Designing an antibody against a periplasmic divalent cation tolerance protein

The target is a periplasmic divalent cation tolerance protein, or possibly one domain of it. The binder is an antibody Fv with a heavy chain (HC) and a light chain (LC).

Target sequence: MNGYYVVLITVPVDKGEELSNFIVENKLGACVNVVPEVNSVYWWKGNIEKDKEALLVVKTSAQKFKELLEKVKSVHPYTVPEIIALPILAGNPDYLNWIEDSLK

Starting design: VH: QVQLVQSGAEVKKPGSSVKVSCKASGGFDDDDYAHWVRQAPGQGLEWIGRIDIEDGETNYNQKFKGRATITADKSTSTAYMELSSLRSEDTAVYYCARQTITYRGTTYYWGQGTLVTVSS VL: QIQLTQSPSSLSASVGDRVTITCSASSSVGKFYWYQQKPGKAPKAWIYYVIWRESGVPSRFSGSGSGTDYTLTISSLQPEDFATYYCQQSNDYYWTFGGGTKVEIK

Modelled complex:
């Protein structure tokens, strides 16, 4: 079964580019879009925290996701890293084939 | 800026105890742990234990089984490590380290070290 | 408890050599770090969370690994890299240090 995922990962703004390079260089994702700044609001130890983060939008295959998750978790600076996958239900076939070819 | 300043060098006889202090100049926060690590001459780093600044809970390396006592005083922003029943092999530089844990990661700060010499 | 085994315990290499230091854990670690220590000095944080260089650490240093196997690489050894390097893991309960790798420059 060949499927493709969009994986959302948040990191500190100053680590977005380096983590995106890590992902692509290790063949964990074919492409990473870096949204350089998002505003985040969340609970931590009973307090509402507000931060600016970078958001990585990773395109990868379903087969690569487990390795992506494991390797990104091991280097991720956050205590509980956001690494979540969304299935790509449909897309340009040439682009989806390119994702597969890039991960070989 | 957080600085950790440790008490001065000590010379002790076998069988006695030593208490090393570690003051956090910017203060300890409730999210902090204070760790203690030692290094004997020519040897590697050895973790002794830690204290949770918030609730005083401690964890110890089993090697120091009942000999090490780690405490903290929030009002003076100082952590302490007491080692009892000293032996010559306890001669070492003793370091404190502050660990701050947030959602965004963990930061470590190290003290300058305290030389404890145990000799007869 | 998690044990960290560093290899080699010491090495000698020439300026310009690629140096590789390994650290193997007896089981999965928490967060993983490398320290540099020069004689008579306190340890300095060097690489944190496996791959991230601390401020001032030259780009010739890189970390890699996951699970139980970790590596510190110096791509082109320089005279100022003479030091002992320690790996360390930090989990919710305790720290563990490797035994150290002493790097000597020929």
């Amino acid at each position: 079964m060949n499927g493709y995922y969009v994986v959302l990962i948040t990191v500190p703004v100053d680590k977005g580019e380096e983590l995106s390079n890590f992902i692509v260089e290790n063949k964990l994702g074919a492409c990473v879009n870096v949204v350089p700044e998002v505003n985040s609001v969340y609970w931590w130890k009973g307090n509402i925290e507000k931060d600016k983060e970078a958001l990585l939008v990773v395109k990868t295959s379903a087969q690569k996701f487990k390795e992506l998750l494991e390797k990104v978790k091991s280097v991720h600076p956050y205590t509980v890293p956001e690494i979540i996958a969304l299935p790509i239900l449909a897309g340009n076939p040439d682009y989806l084939n390119w994702i597969e070819d890039s991960l070989k | 800026q957080v600085q950790l300043v440790q008490s001065g060098a000590e010379v002790k006889k076998p069988g006695s105890s030593v208490k090393v202090s570690c003051k956090a100049s910017g203060g300890f926060d409730d999210d902090d742990y204070a760790h203690w690590v030692r290094q004997a001459p020519g040897q590697g780093l050895e973790w002794i234990g830690r204290i949770d600044i918030e609730d005083g809970e401690t964890n110890y390396n089993q090697k120091f089984k009942g000999r090490a006592t780690i405490t903290a005083d929030k009002s003076t922003s100082t952590a302490y490590m007491e080692l009892s029943s000293l032996r010559s092999e306890d001669t070492a530089v003793y370091y404190c380290a502050r660990q701050t844990i947030t959602y965004r990661g963990t930061t470590y700060y190290w003290g300058q070290g305290t030389l404890v010499t145990v000799s007869s | 408890q998690i044990q960290l085994t560093q290899s080699p315990s010491s090495l000698s290499a020439s300026v310009g050599d690629r140096v590789t230091i390994t650290c193997s854990a007896s089981s999965s670690v928490g967060k993983f770090y490398w320290y540099q220590q020069k004689p008579g000095k306190a340890p300095k944080a060097w690489i944190y969370y496996v791959i991230w260089r601390e401020s001032g650490v030259p780009s010739r240093f890189s970390g890699s690994g996951s699970g139980t196997d970790y590596t510190l690489t110096i791509s082109s050894l320089q005279p100022e890299d003479f030091a002992t390097y320690y790996c360390q893991q930090s989990n919710d309960y305790y720290w563990t240090f490797g035994g150290g790798t002493k790097v000597e420059i020929k």

Binder residues carry HC or LC, and unprefixed residues are the target's. Numbering runs sequentially along each chain and follows no antibody scheme. All structures and binding changes here are computed predictions, unconfirmed by measurement.

The site spans strands bearing aromatic Y42 and W44 and acidic D51 and E53, a loop from H76 to V80, and helices bearing K15, E18, L19 and V75. The binder's CDR-H3 lies against the strands and loop, while CDR-L2 meets the helices. Each mutant is made from, and compared with, the best design so far, called the template.

Problem: What happens with LC Y48→L, in the framework beside CDR-L2?

Solution: The mutant is predicted to bind better and becomes the template. Tyrosine rests against K15 and hydrogen-bonds to it, whereas leucine makes no lasting target contact. The contacts alone do not explain the gain.

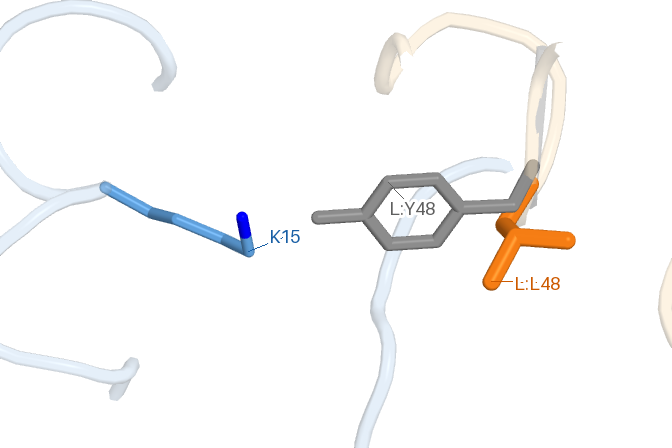
LC Y48→L near K15, with the old side chain gray, the new one orange and target residues blue. Only one of the repeated predictions is pictured each time, with dashes for its possible hydrogen bonds; the discussion ignores those that don't recur across predictions.

Problem: How does HC I101→H, in CDR-H3, fare?

Solution: It is expected to hurt and is dropped. Isoleucine grazes T79, while histidine grazes K45, and HC Y103 loses its hydrogen bond to the V80 backbone. A polar ring may suit this spot less well than a branched hydrophobic group.

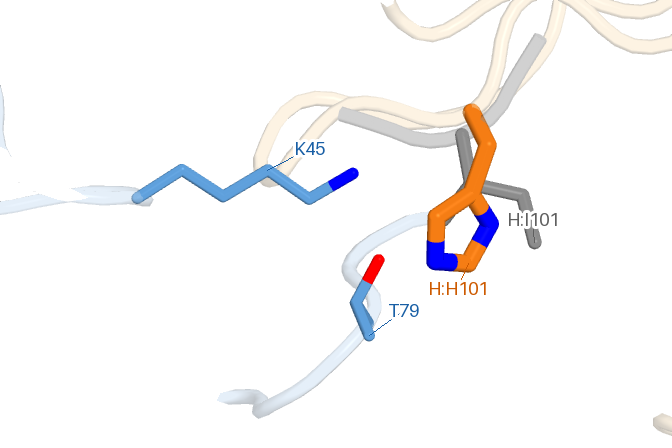
HC I101→H with K45 and T79.

Problem: What about the next position, HC T102→I?

Solution: Predicted binding is about the same, so the template stays. Both residues make a backbone hydrogen bond with T79, which suggests that the threonine hydroxyl adds little.

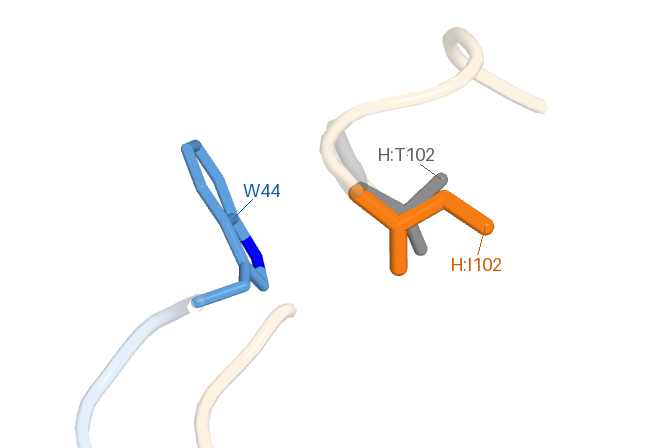
HC T102→I with W44.

Problem: What comes of combining HC I101→S and HC Y103→H with LC W52→I in CDR-L2?

Solution: The calculation finds little difference, and none is kept. HC S101 loses the faint touch on T79. HC H103 gives up Y78 and V80 but hydrogen-bonds to Y42 and W44, still lying against both and keeping the backbone bond to T79. LC I52 retains K15 but loses E18 and the hydrogen bond to the V75 backbone.

Nearby, HC R104 trades its packing against D51 and its hydrogen bonds to K52 and Y78 for packing against Y42 and E53, and LC I51 reaches L19. Gains and losses may cancel, but the mutations cannot be judged separately.

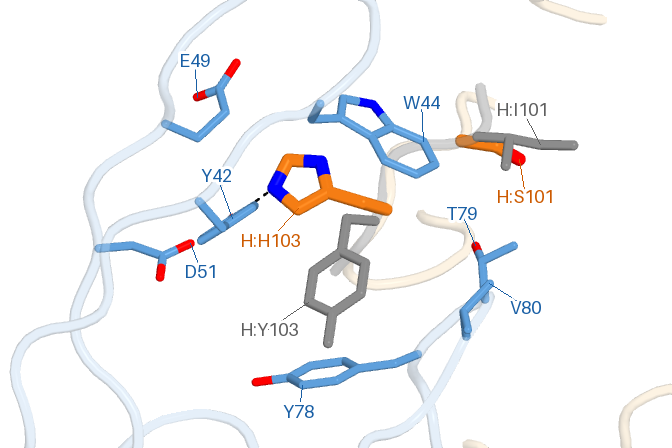
HC Y103→H and HC I101→S with target residues including Y42, W44, Y78, T79 and V80.

Problem: What does LC V50→W do in CDR-L2?

Solution: It is predicted to bind far worse and is discarded. Valine sits against V75, while the tryptophan mutant cannot be placed reliably on the target. The large ring probably lacks room beside the helix, though its contacts are unknown.

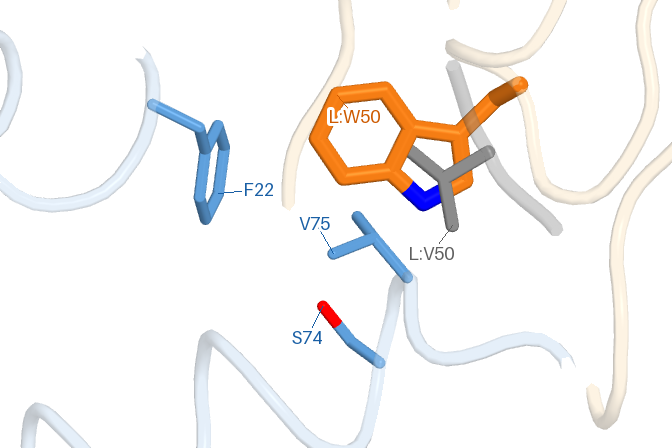
LC V50→W with F22, S74 and V75.

Problem: How does HC Y103→K compare with the template?

Solution: The two are about level in the calculation, so tyrosine stays. Lysine still lies along Y42, W44 and Y78 and keeps the backbone bond to T79. It loses V80 and adds a salt bridge to E53. An aromatic ring appears dispensable here.

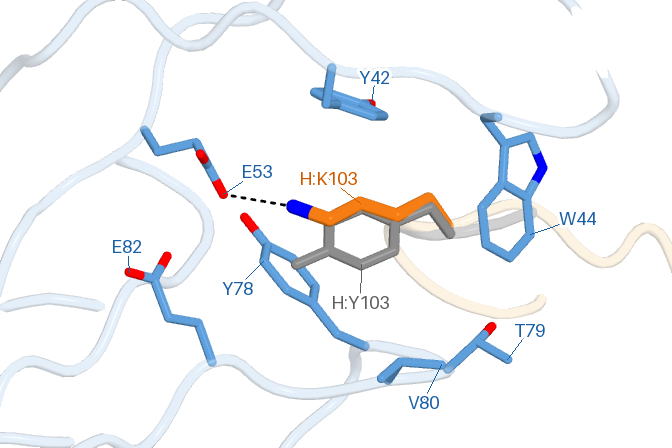
HC Y103→K with target residues including Y42, W44, E53 and Y78.

Problem: What is the effect of LC W52→V?

Solution: The calculation strongly disfavors it, and the template stands. Tryptophan covers K15 and E18 and hydrogen-bonds to the V75 backbone, whereas the valine mutant has no dependable modelled placement. Valine may be too short to cover this surface. The earlier mutant with isoleucine here held level, albeit alongside other mutations, so the missing hydrogen bond is unlikely to be the whole reason.

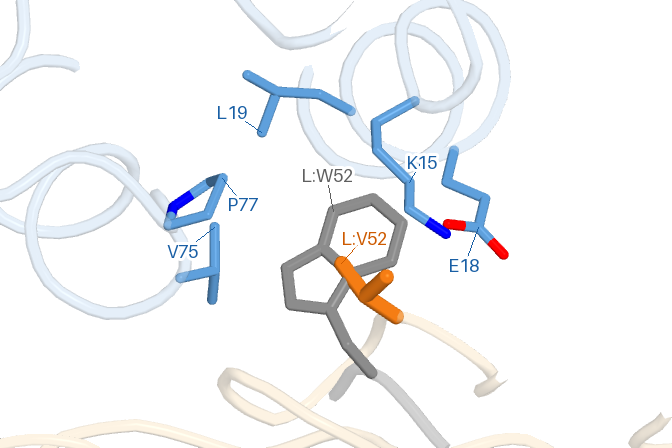
LC W52→V with K15, E18, L19, V75 and P77.

Problem: What follows from HC I101→E?

Solution: Binding is predicted to worsen, so isoleucine remains. Where isoleucine brushes T79, glutamate brushes W44, K45 and T79, and HC R104 gains contact with E53. No salt bridge forms with K45, so the new charge may shed water without compensation.

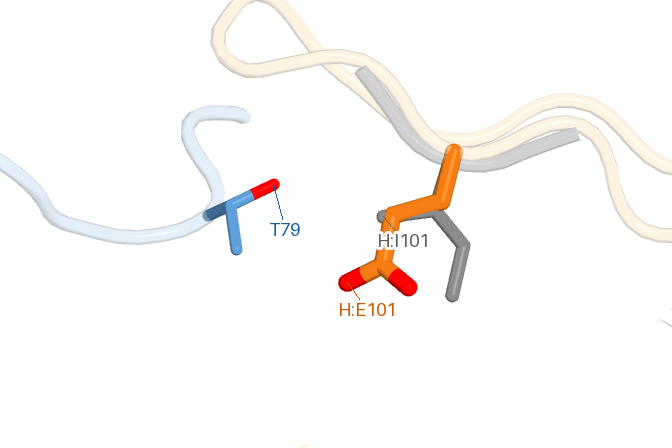
HC I101→E with T79.

Problem: What if HC I53→L and HC E54→K, in CDR-H2, join LC K31→R in CDR-L1?

Solution: Together they are expected to make little difference and are not kept. HC position 53 has no stable target contact either way, and HC K54 loses glutamate's slight touch on K45. LC R31 keeps lysine's hydrogen bonds to the H76 and Y78 backbones and also reaches that of K73, with no evident net benefit.

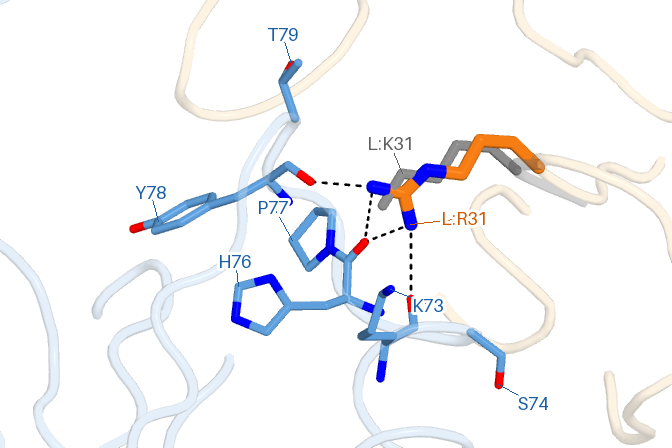
LC K31→R with target residues including K73, H76 and Y78.

Problem: Where does HC Y103→A lead?

Solution: The calculation favors it, and it becomes the template. Alanine still touches Y42 and W44 and keeps the backbone bond to T79, while losing Y78 and V80. HC R104 gives up hydrogen bonds to Y78 and the K52 backbone and settles against Y42 and E53. A small neighbour may give the arginine room, although a similar shift in the mutant carrying HC H103 brought no net gain.

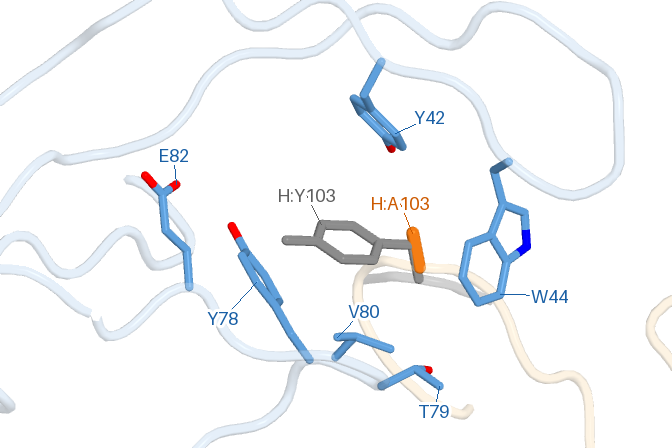
HC Y103→A with target residues including Y42, W44, Y78, T79 and V80.

Problem: How does HC D31→S, in CDR-H1, turn out?

Solution: No real change in binding is predicted, and aspartate stays. Serine loses the salt bridge to K45 and replaces it with nothing. That pairing seems to be worth little, as is common where water competes for charges.

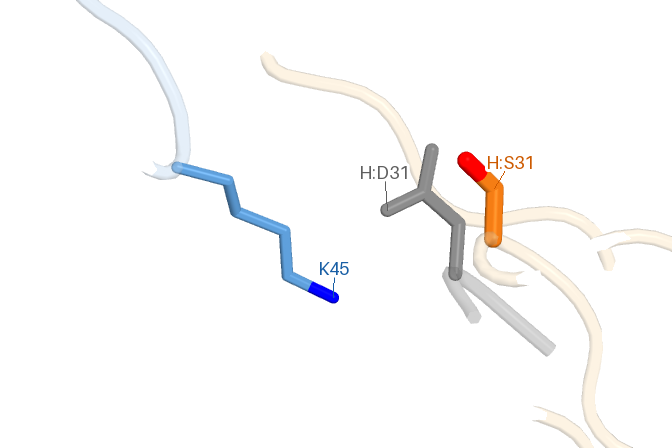
HC D31→S with K45.

Problem: What does the reversal LC L48→Y do in this template?

Solution: It is expected to hurt, so leucine is retained. Tyrosine regains its packing and hydrogen bond with K15, but LC Y49 loses contact with V75 and LC W52 with L19. Tyrosine may therefore reach K15 at the expense of how CDR-L2 sits on the helices.

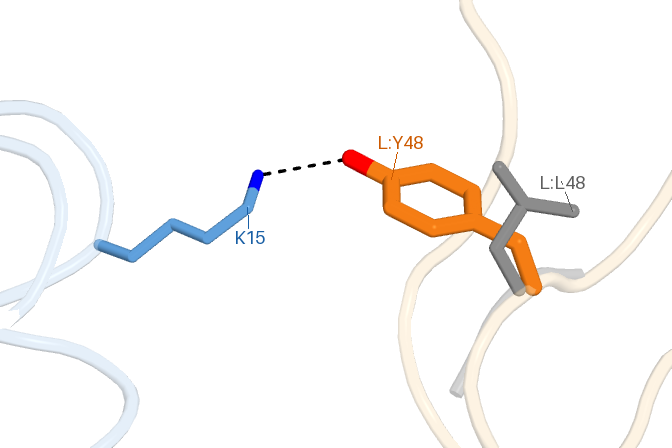
LC L48→Y with K15.

Problem: What happens with HC R104→N, in CDR-H3?

Solution: This mutant is predicted to bind far worse and is set aside. Arginine lies against Y42, D51, E53 and Y78 and forms salt bridges with both acids. Asparagine manages only a hydrogen bond to D51 and contact with Y78. This acidic, aromatic patch probably rewards both length and positive charge.

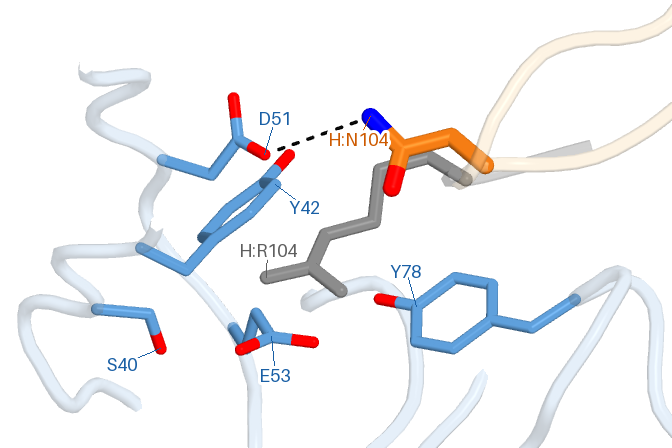
HC R104→N with S40, Y42, D51, E53 and Y78.

Problem: How do HC I101→V and HC G105→E, in CDR-H3, fare together with LC Y49→N in CDR-L2?

Solution: The combination is expected to help, and all three enter the template. HC V101 rests against T79, where isoleucine only skimmed W44 and T79. HC E105 grazes just P77, where glycine also grazed Y78 and T79. LC N49 keeps V75 but leaves H76 and P77. A closer fit at T79 may contribute, but no single mutation can be credited.

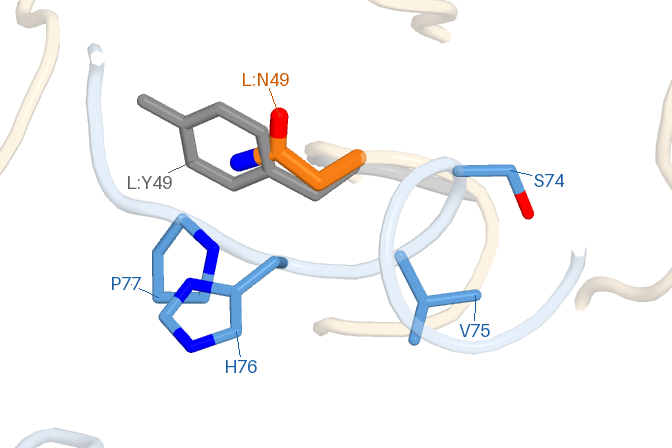
LC Y49→N with S74, V75, H76 and P77.

Problem: What does HC V101→Y do?

Solution: It is disfavored by the calculation, and valine stays. Tyrosine leans on W44 instead of T79. Together with the histidine and glutamate results, this suggests that the position suits a compact, uncharged side chain.

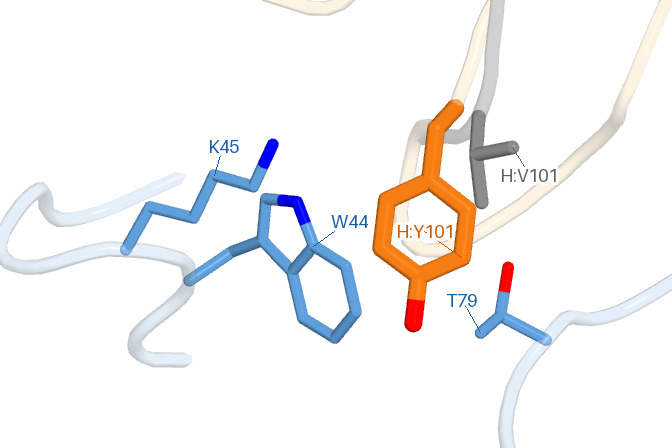
HC V101→Y with W44, K45 and T79.

The best design overall carries HC I101→V, HC Y103→A, HC G105→E, LC Y48→L and LC Y49→N. It is predicted to bind far better than the starting design, and its interface is modelled with confidence.

Final design: VH: QVQLVQSGAEVKKPGSSVKVSCKASGGFDDDDYAHWVRQAPGQGLEWIGRIDIEDGETNYNQKFKGRATITADKSTSTAYMELSSLRSEDTAVYYCARQTVTARETTYYWGQGTLVTVSS VL: QIQLTQSPSSLSASVGDRVTITCSASSSVGKFYWYQQKPGKAPKAWILNVIWRESGVPSRFSGSGSGTDYTLTISSLQPEDFATYYCQQSNDYYWTFGGGTKVEIK

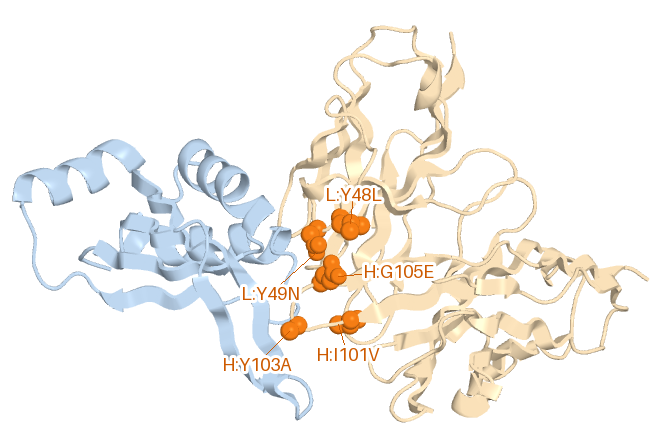
The final complex, with the target pale blue, the binder pale orange and side chains that differ from the start as orange spheres.

On the strands and loop, the predictions favor a long, positive side chain at HC 104, where arginine pairs with D51 and E53 beside Y42 and Y78. They favor modest neighbours, with alanine at HC 103 and a branched hydrophobic residue at HC 101. Backbone hydrogen bonds from HC 102 and HC 103 to T79 persist through every substitution tried at those positions.

On the helices, they favor valine at LC 50 against V75 and a sizeable hydrophobic residue at LC 52, where tryptophan spans K15 and E18. Leucine is preferred to tyrosine at LC 48. A basic residue at LC 31 bonds to the H76 and Y78 backbones, while the HC D31 salt bridge appears optional. The predictions argue against rings or glutamate at HC 101 and, most strongly, against tryptophan at LC 50, valine at LC 52 and a short, neutral replacement for HC R104.